# Fitting a helix to the ATP synthase delta subunit

How does a binder cover an oily surface that has charged side chains around its rim? This site on ATP synthase subunit delta from Acidobacteriota mixes nonpolar helix faces with glutamates, arginines and a loop. Burying carbon is generally favorable, but a polar group taken out of water needs a new partner.

Target sequence: MSKFRAAPYIKALFEVAGNGGAADAMTDSLDRVAQALQEVPEFQRIMVSPLVLPEVKTRILDQVLDTLEITGPVRRFVFVVQSHYRLEHMDDIAAGFHSMVDRSLGRVHARVEVASALDQSAQHALVDALEKVLATVVVADFVETPELLGGFRVQVGSKLFDGSLAGQLNQLGRGAL

Starting minibinder, 73 residues: NDSHTPGGRRMLRRMLRGFRALRRELKRMIRAVVARLEKDPNDTKDRILYIALKLHHENAIQMIREIEAELAQ

Predicted complex (target, then binder):
């Protein structure tokens, strides 16, 4: 069994874009295709079935991409992925493409869980603090998570910055200091 | 393999039963999605589902015809 490698597809699409800004503009279209495959399981099932002729798959994909209003380089890219029979991996391709775009633009995405909603001023202050600590541009997604009891928790890639009351109580209970 | 051998003809008959079952299932699913689209014509998920089911159903019909023609020889 050969292991799927998303990197060649991700690199190819980025090269077609030519720069991080142009690549960033492609992310919405790429996400819509990946979401359609996830949210309509019968569509994905049909596209991977060996019982469906390749030309029928092409017709299905053409009409679905019209419905999703996918045009230009992303449209051509999706057909390349289909021609390699790899549409089932579109979520991995989209996730990796987002990561490559972020690296190219010198930014990171942060998932910011907060115990209670922050106003815009507090959000900006938290982002500014994160940017200073990380020395990079931060794009933050704020999610209200009452289970934290207070404070916040920030995930950036594999790093976790846990400033929540729940996290501090858990550390004290765990080991003492 | 050769479609005119006894093994080849048995395989074609199994494929024919499979595609006929698939055609029936697809028709049921198409009726269900059409009913939903009559109530919400702009539901993107159901539009995508309809496209996929409709063209898959057309493929099954064509495969049935081709297999029936081969078995008639």
């Amino acid at each position: 069994m050969s292991k799927f490698r998303a990197a060649p597809y991700i690199k190819a699409l980025f090269e077609v874009a030519g720069n991080g800004g142009a690549a960033d503009a492609m992310t919405d279209s790429l996400d819509r295709v990946a979401q359609a495959l996830q949210e309509v399981p019968e569509f994905q099932r049909i596209m991977v079935s060996p019982l469906v002729l390749p030309e029928v798959k092409t017709r299905i994909l053409d009409q679905v991409l019209d419905t999703l209003e996918i045009t230009g380089p992303v449209r051509r890219f999706v057909f390349v992925v289909q021609s390699h029979y790899r549409l089932e991996h579109m979520d991995d391709i989209a996730a990796g493409f987002h990561s490559m775009v972020d690296r190219s633009l010198g930014r990171v995405h942060a998932r910011v869980e907060v115990a209670s909603a922050l106003d815009q001023s507090a959000q900006h202050a938290l982002v500014d603090a994160l940017e200073k600590v990380l020395a990079t541009v931060v794009v933050a997604d704020f999610v209200e998570t009452p289970e934290l009891l207070g404070g916040f928790r920030v995930q950036v890639g594999s790093k976790l910055f846990d400033g929540s009351l729940a996290g501090q109580l858990n550390q004290l209970g765990r080991g003492a200091l | 393999n050769d479609s005119h051998t006894p093994g080849g003809r048995r395989m074609l008959r199994r494929m024919l039963r499979g595609f006929r079952a698939l055609r029936r299932e697809l028709k049921r699913m198409i009726r269900a999605v059409v009913a939903r689209l009559e109530k919400d014509p702009n539901d993107t998920k159901d539009r995508i589902l309809y496209i996929a089911l409709k063209l898959h159903h057309e493929n099954a019909i064509q495969m049935i015809r081709e297999i029936e023609a081969e078995l008639a020889q």

All structures and binding outcomes here are computed, and none has been checked by experiment. Each mutant is made from the best binder so far, called the reference, and compared with it. Changes always refer to binder residues.

## The charged rim

Q: Binder L49, on the second helix, rests against target V40 and E42. What does L49M do?

A: It is predicted to impair binding. Methionine reaches the same partners, but binder I51 loses touch with target I60. A more flexible chain may cost more to hold still while offering E42 nothing new.

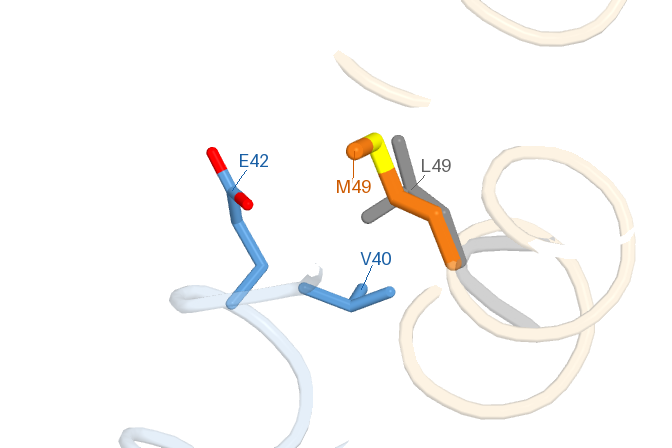
L49M beside target V40 and E42, with the old side chain gray, the new one orange and target residues blue. Only one of the repeated predictions is pictured each time, with dashes for its possible hydrogen bonds; the text follows the consensus of the predictions, so the two can differ.

Q: Binder K45 lies against target E39 and V40. What happens with K45G?

A: Predicted affinity is lower. Glycine only grazes target V40, and binder A52 leaves target F43, although binder F19 and N59 gain contacts with target L51 and L53, respectively. Losing lysine's packing and its charge near target E39 probably outweighs those gains.

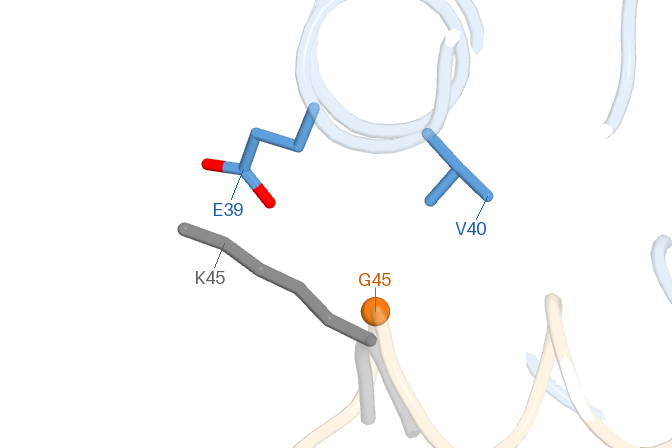
K45G with target E39 and V40.

Q: Binder E58 forms a salt bridge with target R59. How does E58L fare?

A: The change is predicted to be damaging. Leucine finds no lasting partner, so the lost charge pair is the likely cost.

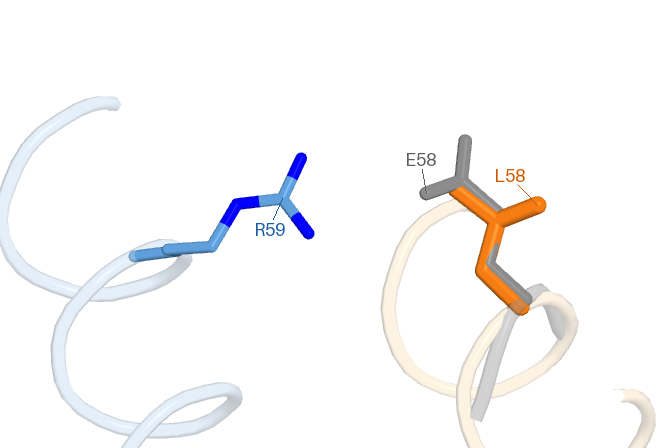
E58L with target R59.

Q: Suppose L49F accompanies E58L, altering both the contact with target V40 and E42 and the bridge to target R59. What follows?

A: Predicted affinity is far lower, and the binder can no longer be placed reliably on the target. Since E58L alone costs less, the bulky ring probably adds to the harm, but there are no dependable contacts to show how.

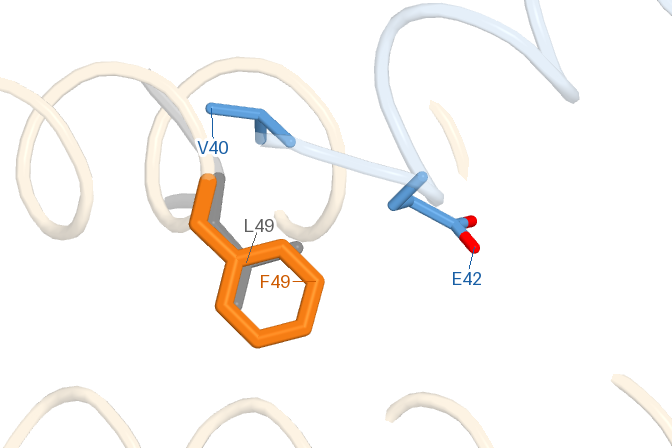
L49F with target V40 and E42.

## The nonpolar center and its flanks

Q: Binder L55 leans on target R59 and I60, beside the bridge from binder E58 to that arginine. What of L55M with E58W?

A: Together they are predicted to impair binding. Methionine keeps leucine's partners, both new residues reach target V56, and binder N59 gains contacts with target V52 and the backbone of target L53. The salt bridge is gone, however, and the added contacts apparently do not compensate, though neither change is tested alone.

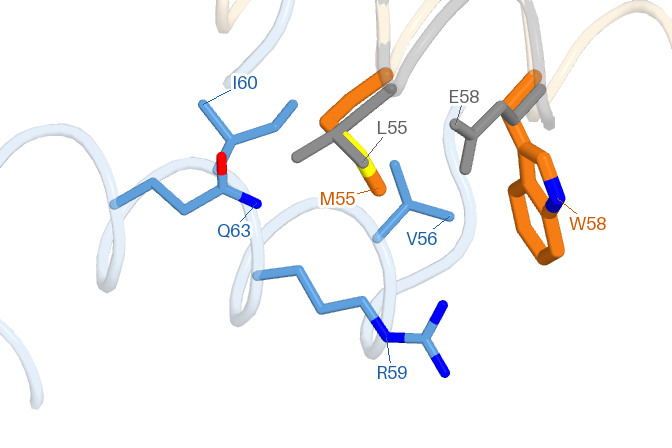
L55M and E58W with target V56, R59, I60 and Q63.

Q: Binder H56 touches target I46 and V52. What if H56R is paired with L55F, replacing the leucine against target R59 and I60?

A: The pair is predicted to be tolerated, with affinity about level, so the reference stays. Binder F55 meets target V56 and I60, while binder R56 keeps target I46 and forms a salt bridge with target E42. Binder A52 shifts from target F43 to E42, binder I51 leaves target I60, and binder E58 loses its bridge. Gains and losses seem to cancel.

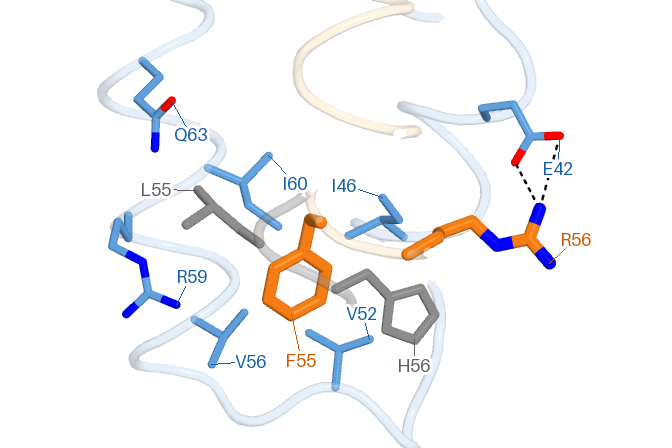
L55F and H56R with target E42, I46, V52, V56, R59 and I60.

Q: Target I46 and V52, the partners of binder H56, are both nonpolar. How does H56I do?

A: It is predicted to impair binding severely, and no trustworthy bound arrangement emerges. Histidine's shape or polarity may matter here, and isoleucine, which branches close to the backbone, supplies neither.

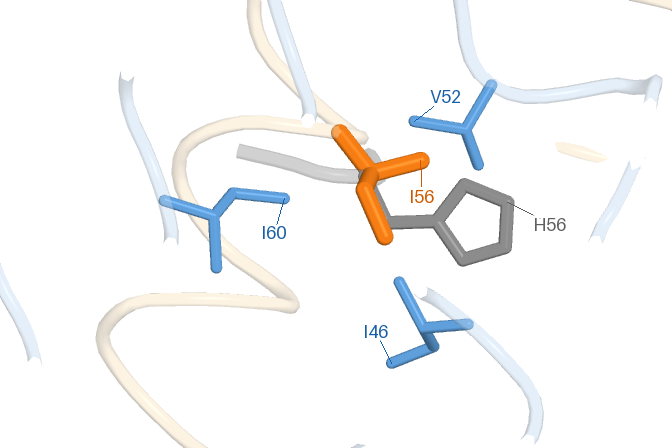
H56I with target I46, V52 and I60.

Q: K45E reverses the charge of the binder residue lying on target E39 and V40. Which way does binding move?

A: Predicted affinity is lower. Glutamate still touches both partners but brings its negative charge close to target E39, making repulsion the likely cause.

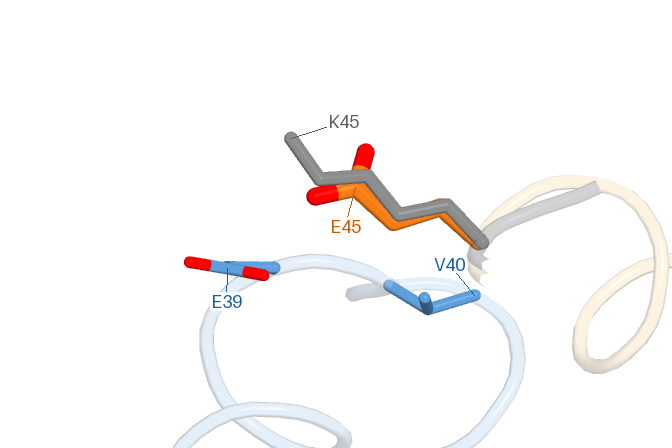
K45E with target E39 and V40.

## The target loop

Q: Binder N59 hydrogen-bonds to the backbone of target L51 and touches target V56. What does one extra methylene, N59Q, do?

A: It is predicted to improve binding greatly, and this mutant becomes the reference. Glutamine bonds to the backbone of both target L51 and L53, and nestles against target V52, L53 and V56. The longer reach probably lets the same amide satisfy more of the loop's backbone while its carbons cover nonpolar neighbors.

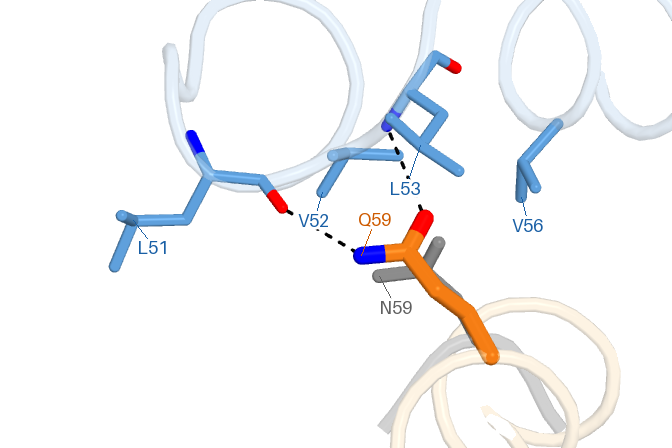
N59Q with target L51, V52, L53 and V56.

## The acidic edge and the outer surface

Q: Binder L49 sits on target V40 and E42, whereas binder H57 has no regular target contact. What comes of L49K with H57L?

A: Predicted affinity is higher, and both changes join N59Q in the reference. Binder K49 gives up target V40 but lies along target E42 and forms a salt bridge with it. Binder L53 also reaches that glutamate. The charge pair is a plausible cause, although binder L57, still without a steady partner, could contribute by stabilizing the helix.

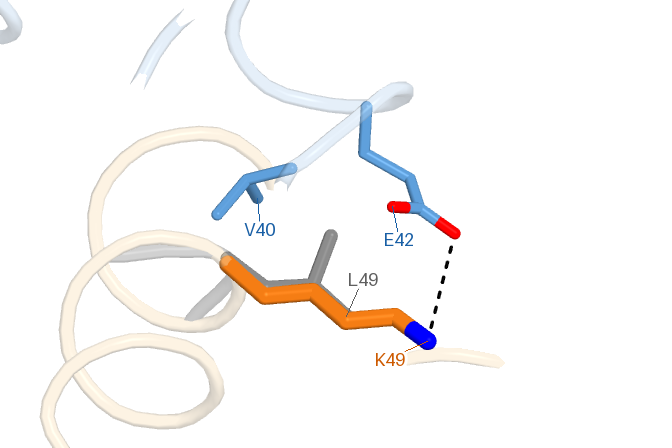
L49K with target V40 and E42.

Q: Binder A32, on the first helix, makes no lasting contact with the target. Does A32D matter?

A: Predicted affinity is essentially unchanged, and the change is not kept. Aspartate also finds no partner, presumably leaving its charge in water.

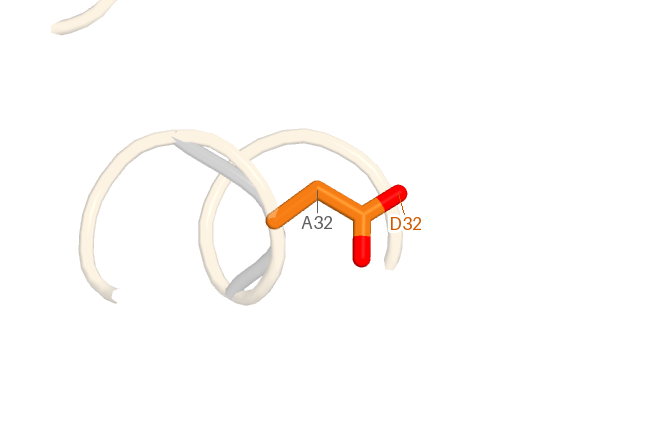
A32D, with no target residue near enough to draw.

## Along the binding helix

Q: Binder K45 contacts target E39 and V40, and binder H56 contacts target I46 and V52. What do K45V and H56L do together?

A: They are predicted to be severely damaging. Valine retains only target V40, leucine retains only target I46, and binder Q59 loses target V52. The blame cannot be divided, but the result fits earlier hints that nonpolar contact alone is insufficient at these positions.

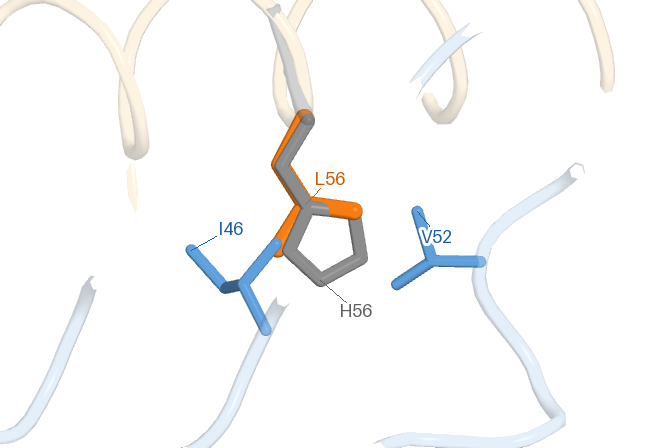
H56L with target I46 and V52.

Q: L55D puts an acid where binder L55 meets target R59 and I60. What should we expect?

A: This mutant is predicted to impair binding. Aspartate touches target I60 and hydrogen-bonds to target Q63, but forms no bridge to target R59, and binder E58 loses its own. One hydrogen bond seems poor payment for that bridge and leucine's oily surface.

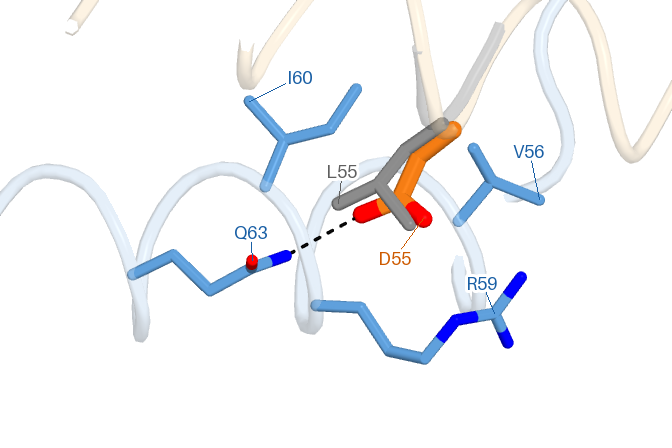
L55D with target V56, R59, I60 and Q63.

Q: Binder L55 covers target R59 and I60, while binder Q59 bonds to the target loop. What if L55A and Q59N shorten both?

A: Predicted affinity is much lower. Alanine touches target I46 and I60, but asparagine merely brushes target L51 and V52. Binder K49, A52 and H56 gain contacts around target V40 and E42, while binder I51 and H56 lose target I60 and V52, respectively. Undoing N59Q probably explains part of the loss, and the smaller alanine may add to it.

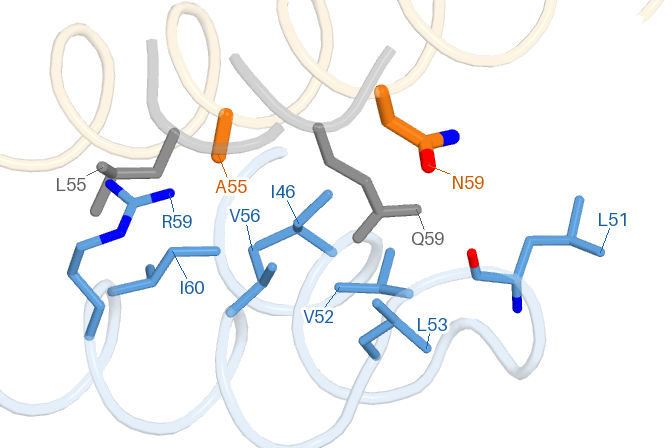
Q59N and L55A with target I46, L51, V52, L53, V56, R59 and I60.

Q: Binder E58 pairs with target R59, and binder Q59 bonds to the backbone of target L51 and L53. How do E58L and Q59Y fare?

A: The combination is predicted to impair binding greatly. Leucine scarcely reaches target R59, and tyrosine rests on target L53 and V56 without the backbone bonds. Binder I51 and H56 again lose target I60 and V52. Ring packing apparently cannot replace the polar links lost at the two positions.

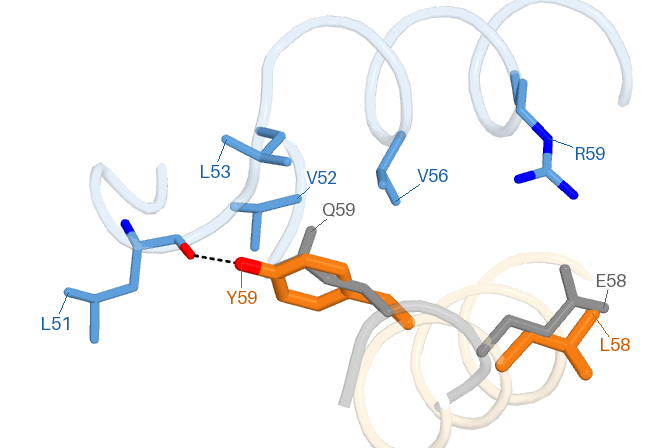
Q59Y and E58L with target L51, V52, L53, V56 and R59.

## The whole interface

The best design carries L49K, H57L and N59Q. Its interface is confidently modelled, and its predicted affinity is far higher than that of the starting design.

Final sequence: NDSHTPGGRRMLRRMLRGFRALRRELKRMIRAVVARLEKDPNDTKDRIKYIALKLHLEQAIQMIREIEAELAQ

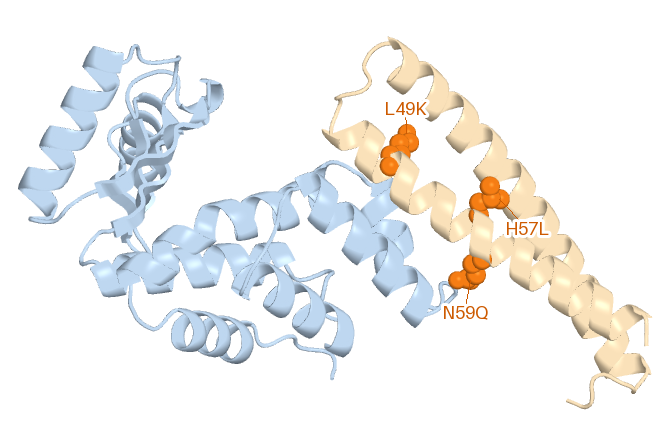
The final complex, with the target pale blue, the binder pale orange and side chains that differ from the start as orange spheres.

The predictions favor a helix with a nonpolar center and matched polar partners around it. Binder I48, I51 and A52, never varied here, cover a patch including target V40, F43, I60 and V64. Beside them, binder position 55 appears to suit a sizable nonpolar residue such as leucine. The clearest preference is glutamine at binder position 59, long enough to bond twice to the target loop's backbone. Binder position 56 favors histidine, with arginine tolerated alongside L55F. At the rim, the favored charges are complementary: binder K45 near target E39, binder K49 with target E42, and binder E58 with target R59.

On the binder, the predictions argue against acids at 45 or 55, glycine at 45, aliphatic residues at 56, methionine or phenylalanine at 49, and trading the polar links at 58 and 59 for nonpolar bulk.